# Mutating a nanobody against a MaoC-like domain protein

The surface this nanobody covers is a patch of β-strands and neighbouring loops on the MaoC-like domain-containing protein of Pontibacillus yanchengensis. The strands offer hydrophobic side chains alongside lysines and a glutamate, while the loops are mostly polar or charged. All structures and effects here come from prediction, not measurement, and real binding may differ.

Target sequence: MKHEGKQTHVGEIARVTRKHVARYIRASGDDNPIHYDEEAARNTGFNRPIVHGMWTLGVMTSYVWKWYGSHVQLTTVDASFKHPLFLEDSLLIKGEVVESRGSDIKMKLMAKNQDDQTLVSTQIVIKGAR

Starting nanobody: QVQLAESGGGLVQPGGSLRLSCSASGGISSITRMGWYRQAPGKQRELVASIFIAEDGVTNYADSVKGRFTISRDNVEKRVYLEMNNLKPEDTAVYYCNAIKEFEFYWGQGTQVTVSS

Co-folded model of the target and the binder:
């Protein structure tokens, strides 16, 4: 049976900046230098500083609130981290409704960079889309 | 499908200027952002500058080009431009026009910029 009302939503960040990372460091307390220092990143095997995986997930959930409003409740978040996101990368986000019943929505989200590498895959249950 | 055509690359001395142009055709409704990425030999492709097409005037620049490069949009012709001033040897790369439509990046074939003394 085909899905009536299936919806796809998109979000984007043009460039992940040092300011994004600095604000996240202050909020989270995770100041590992691999996130901002090029030599530290190289010493751990990365060519550039990497962005916190939890920051990327946070951006994805912020887009859910942009799409459905700040009143909805995110009650289940199941995330899989596939590849690092680097400073200065571009980020694309897609959300697909995979199940909808009343005011409850199950959504599958994926984030990728400009090289088409999947960064984060997650499923989110959204409650209260009334 | 979105099709992108770049022009304006070339060889220039340090301190010189170039203007890159990119035209978009084919299914261009719903493009949200256009811009320029570059790739030097042995390096990863990086964002240089972007501009929102759906919102007038919102731009982003890589830190390495701020104050030297300017991205703009031609409202009469569906084009984006990159004005590159005070060019440095480190700006040498293939420059790719880019458009974002929905969940996809679209790319031009690239144009070479070489800054050499």
């Amino acid at each position: 049976m085909k899905h009536e009302g299936k919806q796809t939503h998109v979000g984007e960040i043009a460039r992940v900046t040092r300011k994004h990372v600095a604000r996240y460091i202050r909020a989270s307390g995770d100041d590992n230098p691999i996130h901002y220092d090029e030599e530290a990143a190289r010493n751990t095997g990365f060519n550039r500083p990497i962005v916190h995986g939890m920051w990327t997930l946070g951006v994805m959930t912020s887009y859910v609130w942009k799409w459905y409003g700040s009143h909805v409740q995110l009650t289940t978040v199941d995330a899989s981290f596939k590849h690092p996101l680097f400073l200065e990368d571009s980020l694309l986000i897609k959300g697909e409704v995979v199940e909808s019943r009343g005011s409850d929505i199950k959504m599958k989200l994926m984030a990728k960079n400009q090289d088409d590498q999947t960064l984060v895959s997650t499923q989110i249950v959204i409650k209260g889309a009334r | 499908q979105v099709q992108l055509a770049e022009s304006g690359g070339g060889l220039v001395q340090p301190g010189g200027s170039l203007r890159l142009s990119c035209s978009a055709s084919g299914g261009i409704s719903s493009i949200t952002r256009m811009g320029w990425y570059r790739q030097a030999p042995g390096k990863q492709r990086e964002l240089v500058a972007s501009i929102f097409i759906a919102e007038d005037g919102v731009t982003n620049y890589a830190d390495s080009v701020k104050g030297r490069f300017t991205i703009s949009r031609d409202n009469v012709e569906k084009r984006v431009y990159l004005e590159m001033n005070n060019l440095k040897p480190e700006d040498t790369a293939v420059y790719y026009c880019n458009a974002i439509k929905e969940f996809e990046f679209y790319w031009g074939q690239g144009t070479q910029v070489t800054v050499s003394s």

Numbering is sequential along each chain and follows no antibody scheme. At the start, the binder's CDR3 loop lies over target L92 and its neighbours, CDR1 reaches target E12 and A14, and the framework meets loop residues including target R15, S90 and Q114.

## R33I

Binder R33, in CDR1, forms a salt bridge with target E12 and rests against A14. With isoleucine in its place, computed binding goes down sharply. The mutant cannot be placed reliably on the target, plausibly because a short, uncharged side chain cannot pair with E12. The starting design remains the running best.

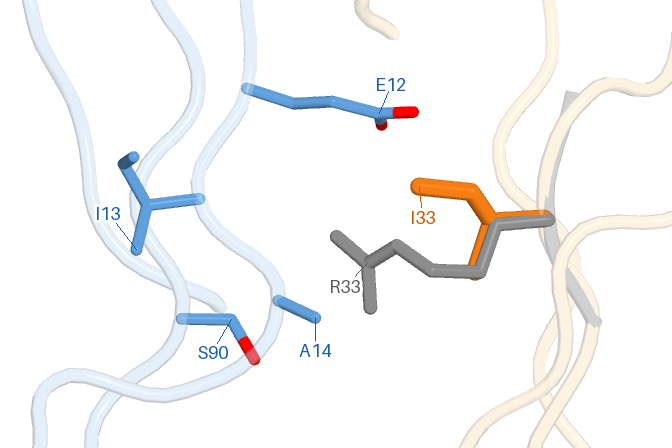
R33I overlaid on the earlier pose, with the old side chain gray, the new one orange, and target E12, I13, A14 and S90 blue. Only one of the repeated predictions is pictured each time, with dashes for its possible hydrogen bonds; some don't hold up in repeat predictions, and the text doesn't count them.

## F105Y

A hydroxyl is added to binder F105, a CDR3 residue lying against target S90, L92, N113 and Q114. The result is a large drop in computed binding, and F105 stays. No dependable pose emerges, so it is only an inference that the site suits the extra polar group poorly.

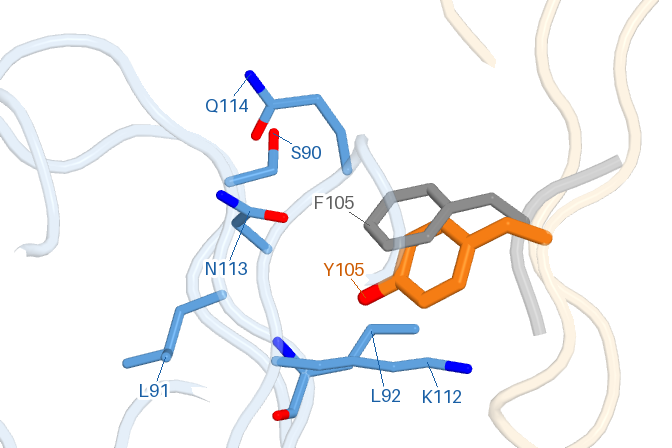
F105Y overlaid on the earlier pose, beside target S90, L92, N113 and Q114.

## S30G

Binder S30, in CDR1, has no persistent contact with the target. When it becomes glycine, computed binding goes up, and the mutant is the new running best. G30 makes no lasting contact either, so contacts do not explain the gain. Glycine allows more backbone conformations and may help the loop settle.

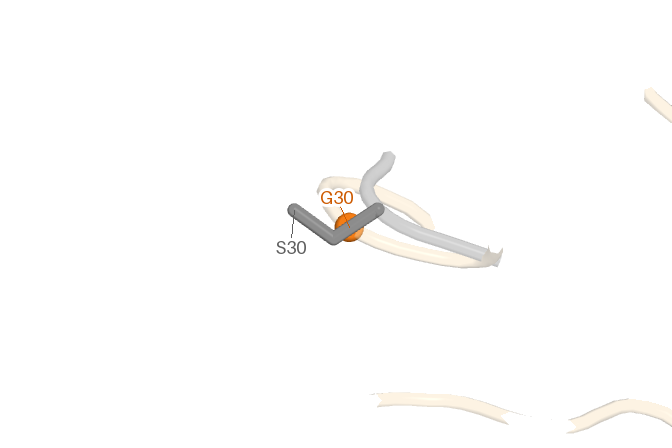
S30G, with no target residue near enough to draw.

## E55K

This mutation reverses the charge of binder E55, a CDR2 residue without a regular partner on the target. Computed binding rises, and E55K joins S30G in the running best. The lysine also finds no steady partner. Removing the acidic side chain may help indirectly, through the loop's shape or longer-range electrostatics.

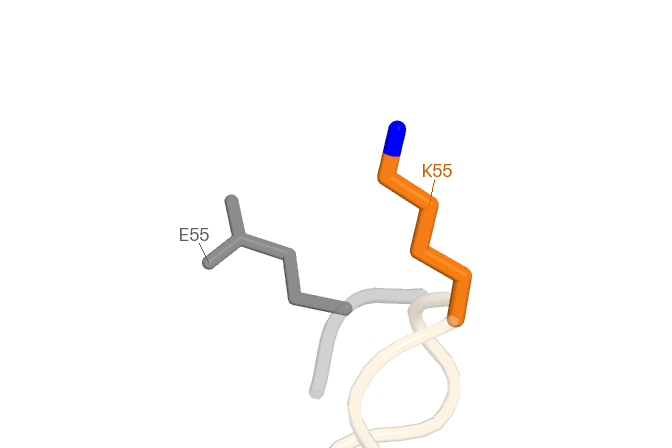
E55K, with no target residue within drawing range.

## F103M

In CDR3, binder F103 sits against target L92, I93, K94, M110 and K112, with a backbone hydrogen bond to K112. Replacing it with methionine sends computed binding far down, so F103 is retained. The mutant's position on the target is uncertain. Methionine is hydrophobic too, which suggests that this patch also calls for the shape of a flat, rigid ring.

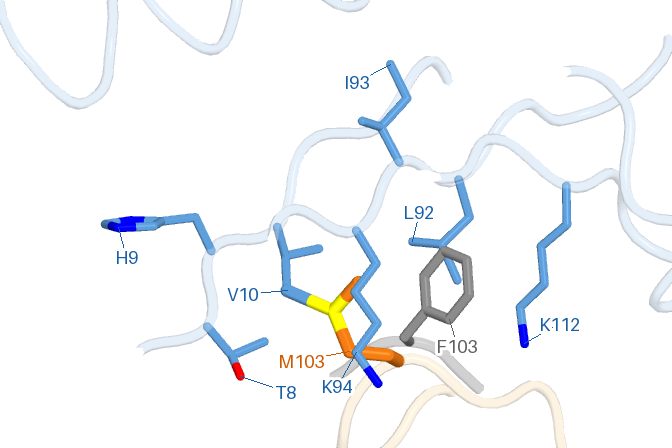
F103M among target V10, L92, I93, K94 and K112.

## F105Y on the S30G/E55K background

Tyrosine again replaces binder F105 at its site against target S90, L92, N113 and Q114, now with S30G/E55K present. Computed binding goes down, and the running best is unchanged.

Y105 touches the same residues as phenylalanine, and binder L47 gains a contact with target A14. The contacts therefore do not account for the loss. One possible cost is stripping water from a hydroxyl that gains no hydrogen bond to the target.

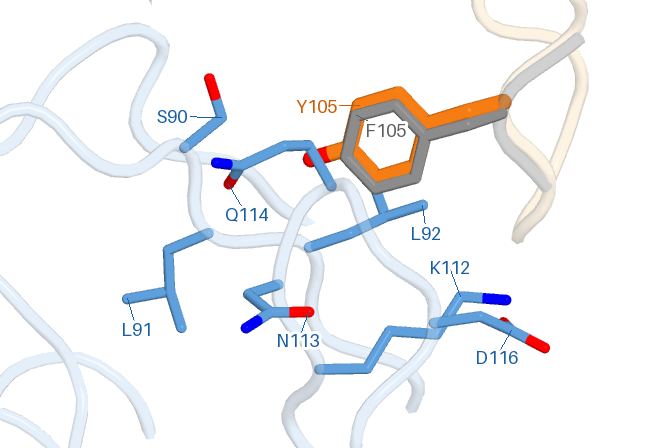
F105Y near target S90, L92, N113, Q114 and D116.

## E104Y

Binder E104, in CDR3, makes a salt bridge with target K112 but also lies near the like charge of D116. With tyrosine here, computed binding falls steeply, and the mutation is dropped. Y104 only grazes target L92 and K112. Charge and shape change together, so the lost salt bridge need not be the cause; the bulky ring may be hard to accommodate.

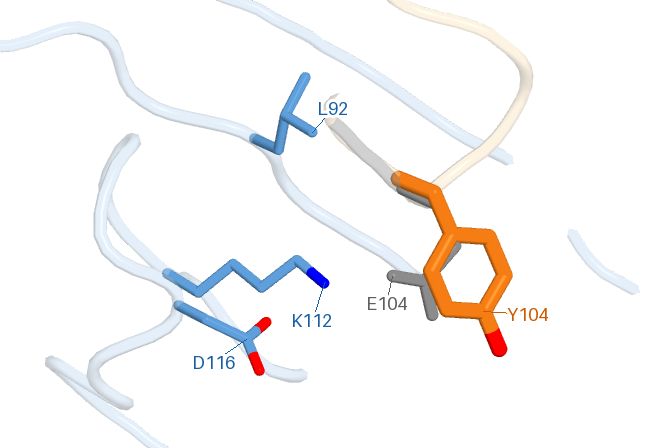
E104Y beside target L92, K112 and D116.

## I100V

Valine trims one carbon from binder I100, a CDR3 residue touching target L92. Computed binding goes up by a large margin, making S30G/E55K/I100V the running best.

V100 still touches L92, but contacts shift around it. Binder R33 gains a hydrogen bond to target S90 as binder Y37 loses its own, and binder F52 meets target A14 as binder N60 leaves it. The smaller side chain may let the nanobody seat itself more comfortably.

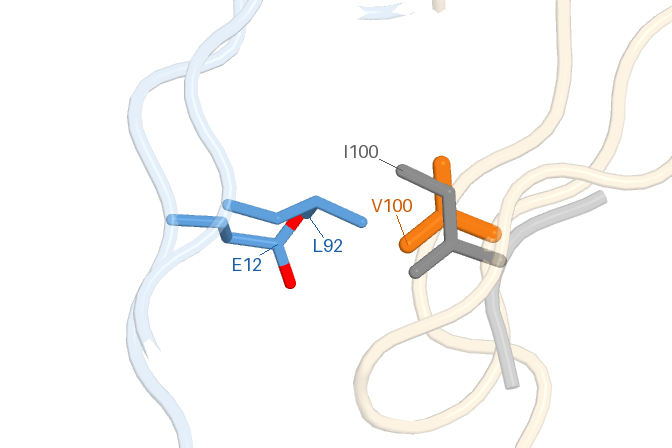
I100V with target E12 and L92.

## F105D

Aspartate replaces the ring of binder F105, which covers target S90, L92, N113 and Q114. Computed binding drops heavily, and F105 is kept. The prediction settles on no reliable arrangement. A short carboxylate is probably a poor cover for L92, and it is costly to shield from water.

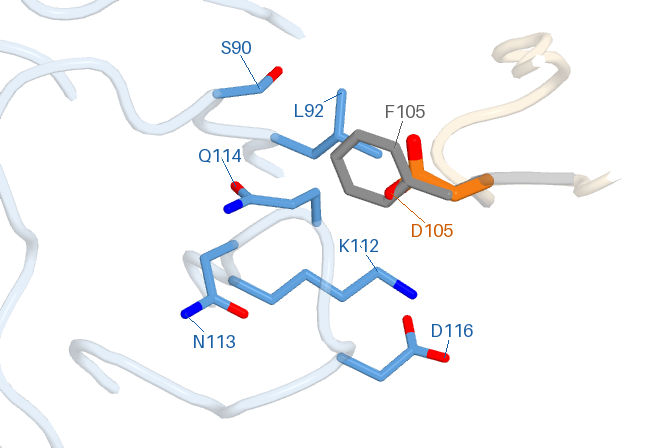
F105D overlaid on the earlier pose, near target S90, L92, Q114 and D116.

## F103K

Binder F103, whose target neighbours are L92, I93, K94, M110 and K112, becomes lysine. Computed binding goes down a long way, leaving the running best as it is. There is no trustworthy pose to inspect, but the mutation removes the ring and would bring a positive charge near target K94 and K112. Both changes are likely to be unfavorable.

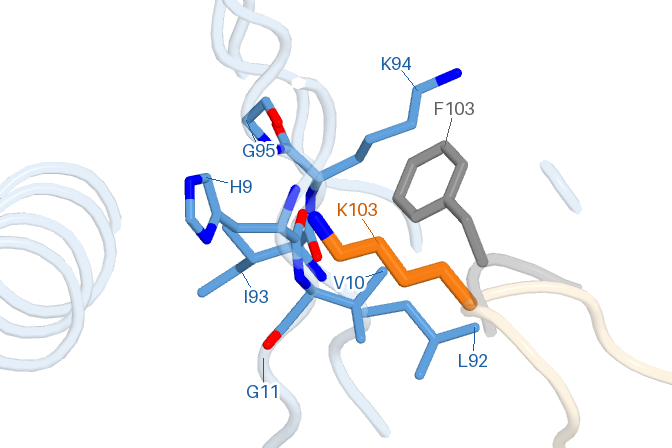
F103K overlaid on the earlier pose, by target V10, L92, I93 and K94.

## F103W

This mutant enlarges the ring of binder F103 on the patch formed by target L92, I93, K94, M110 and K112. Computed binding declines, so phenylalanine stays.

W103 keeps those contacts and the backbone hydrogen bond to K112, and it also reaches target A111. An aromatic ring appears to preserve the binding mode, but touching more of the target brings no benefit here. The larger ring may simply fit less well.

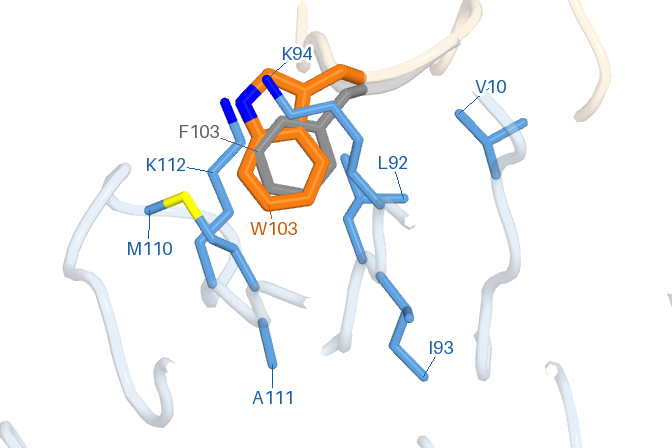
F103W against target L92, I93, K94, M110, A111 and K112.

## F105N

Asparagine, polar but neutral, takes the place of binder F105 against target S90, L92, N113 and Q114. A large fall in computed binding follows, and the mutant is set aside.

N105 retains only the contact with Q114. The hydrogen bond to target S90 passes from binder R33 to Y37, and binder E104 is no longer close to target D116. Since no charge is introduced, lost packing is the likely cause.

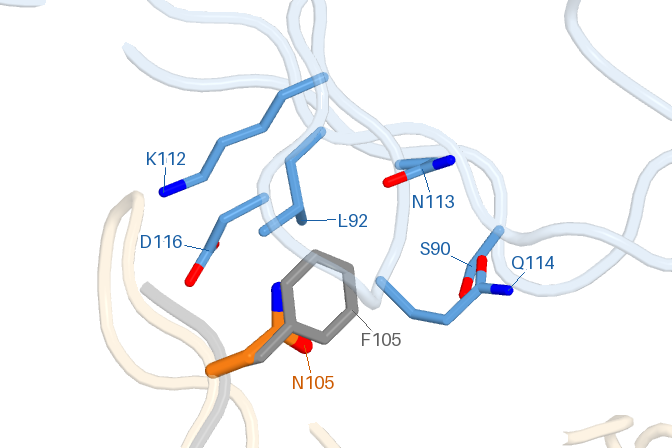
F105N with target S90, L92, N113 and Q114.

## F105E

Here binder F105 becomes glutamate, at the same site on target S90, L92, N113 and Q114. Computed binding is far lower than for the running best, which keeps F105. The complex cannot be modelled with confidence. Glutamate reaches further than aspartate, but length apparently cannot stand in for a nonpolar ring.

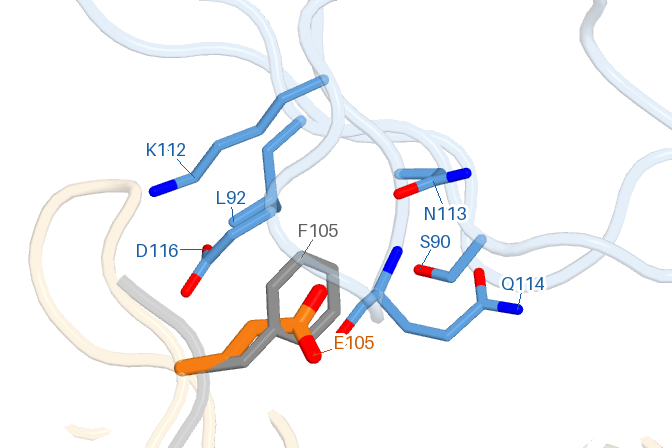
F105E overlaid on the earlier pose, near target S90, L92, Q114 and D116.

## F103S

Serine removes the ring that binder F103 lays across target L92, I93, K94, M110 and K112. This takes computed binding sharply down, and the mutation is not carried forward.

S103 touches target V10 and K94 and hydrogen bonds to the backbone of I93. Elsewhere, binder T32 and R33 lose their hydrogen bonds to target E12 and S90, respectively, and binder F52 leaves target A14. Binder Y37 and N60 resume their contacts with S90 and A14. The new interactions seem too little to repay the lost hydrophobic cover.

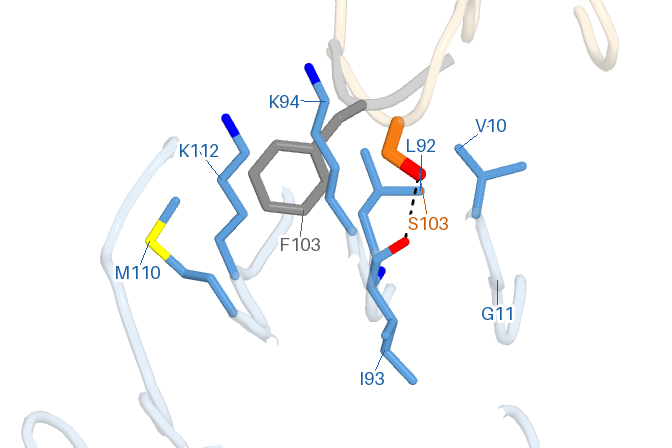
F103S among target V10, L92, I93, K94, M110 and K112.

## K55S

Binder K55, the CDR2 lysine with no lasting target contact, is changed to serine. Computed binding stays about level, and the running best keeps K55.

S55 likewise has no steady partner, while the hydrogen bond to target S90 moves from binder R33 to Y37. The earlier gain at this position may thus owe more to removing glutamate than to adding a positive charge.

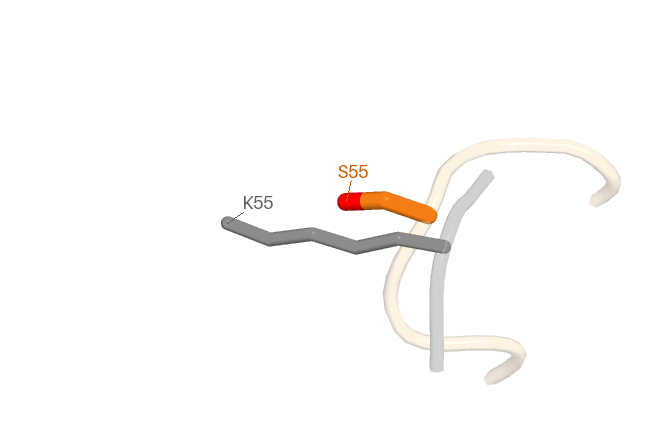
K55S, with no target residue close enough to show.

## F105S

The small side chain of serine replaces binder F105, which spans target S90, L92, N113 and Q114. Computed binding goes down steeply, and F105 remains. The mutant has no well-defined placement. Serine probably leaves bare the surface that the ring covers, in keeping with the contacts lost by asparagine.

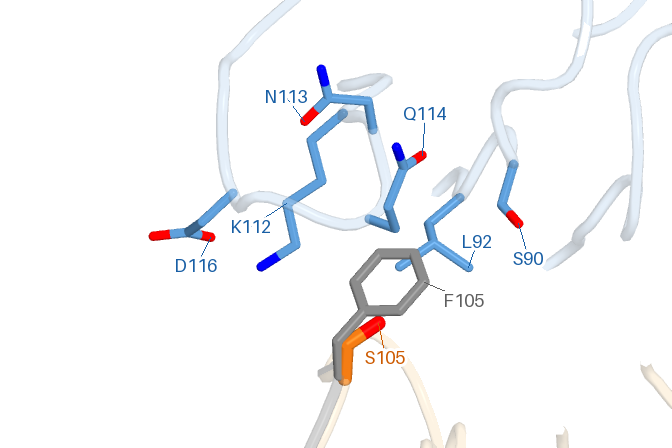
F105S overlaid on the earlier pose, beside target S90, L92, N113 and Q114.

## E104L

Leucine removes the charge of binder E104, which pairs with target K112 and sits near D116. There is little change in computed binding, and E104 is retained.

L104 makes only glancing contact with target L92 and K112. Binder Y37 takes over the hydrogen bond to target S90 from R33, and binder N60 regains target A14. The salt bridge looks dispensable, perhaps because repulsion from D116 offsets its benefit.

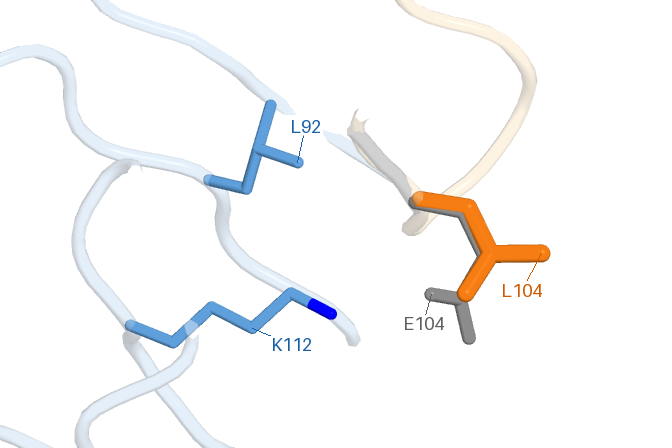
E104L next to target L92 and K112.

## E104R

Arginine reverses the charge of binder E104, beside its salt-bridge partner, target K112, and the acidic D116. Computed binding holds roughly steady, so the running best stands.

R104 just brushes target L92 and K112, and the hydrogen bond to target S90 again shifts from binder R33 to Y37. Charge seems to matter little here. Tyrosine makes similarly faint contacts, so its large loss may reflect ring shape or the I100 background in which it is tested.

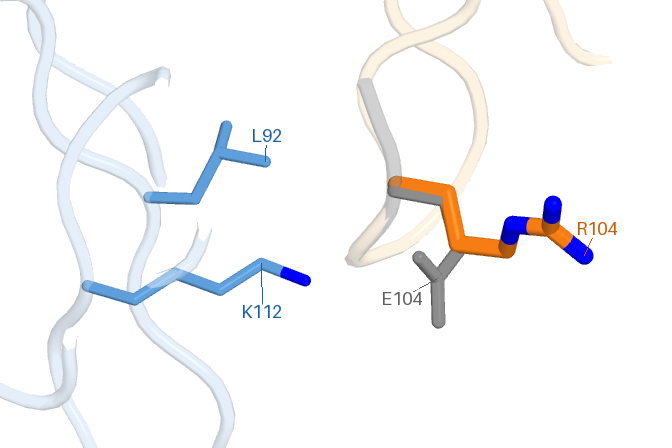
E104R alongside target L92 and K112.

## The final design

The best design overall is S30G/E55K/I100V. Its computed binding is far above that of the starting nanobody, and its interface is predicted with confidence.

Final sequence: QVQLAESGGGLVQPGGSLRLSCSASGGISGITRMGWYRQAPGKQRELVASIFIAKDGVTNYADSVKGRFTISRDNVEKRVYLEMNNLKPEDTAVYYCNAVKEFEFYWGQGTQVTVSS

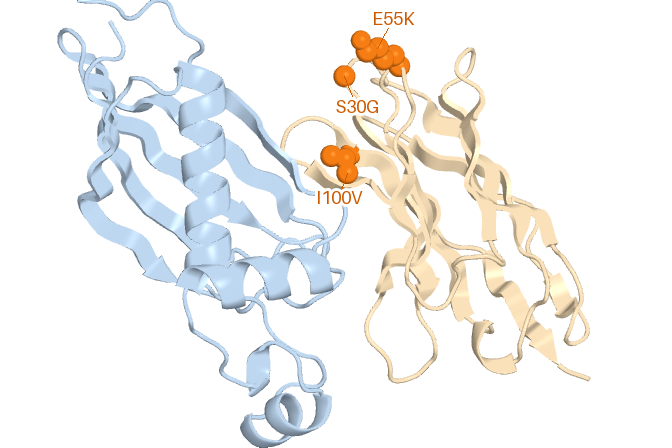
The whole final complex, with the target pale blue, the binder pale orange and the S30G/E55K/I100V changes as orange spheres.

## What this target wants from a binder

The predictions favor a hydrophobic CDR3 surface centred on target L92. Phenylalanine is the best residue tried both at binder position 103, across target L92, I93, K94, M110 and K112, and at position 105, against target S90, L92, N113 and Q114. At binder position 100, valine is strongly preferred to isoleucine.

Around this core, the predictions favor keeping binder R33, which pairs with target E12 and hydrogen bonds to S90. Binder T32 and F52 also meet target E12. In the framework, binder D63 and Y61 engage target R15, binder Q44 reaches target R48, and binder Y37 and W107 rest on target Q114. Apart from R33, these supporting positions are untested by mutation.

Outside the steady contacts, modelled binding favors glycine at binder position 30 and lysine over glutamate at 55, where serine does about as well as lysine. Position 104 accepts glutamate, leucine or arginine. The changes to avoid, by these predictions, are small polar or charged residues at 103 and 105, methionine or tryptophan at 103, tyrosine at 104 or 105, and isoleucine at 33.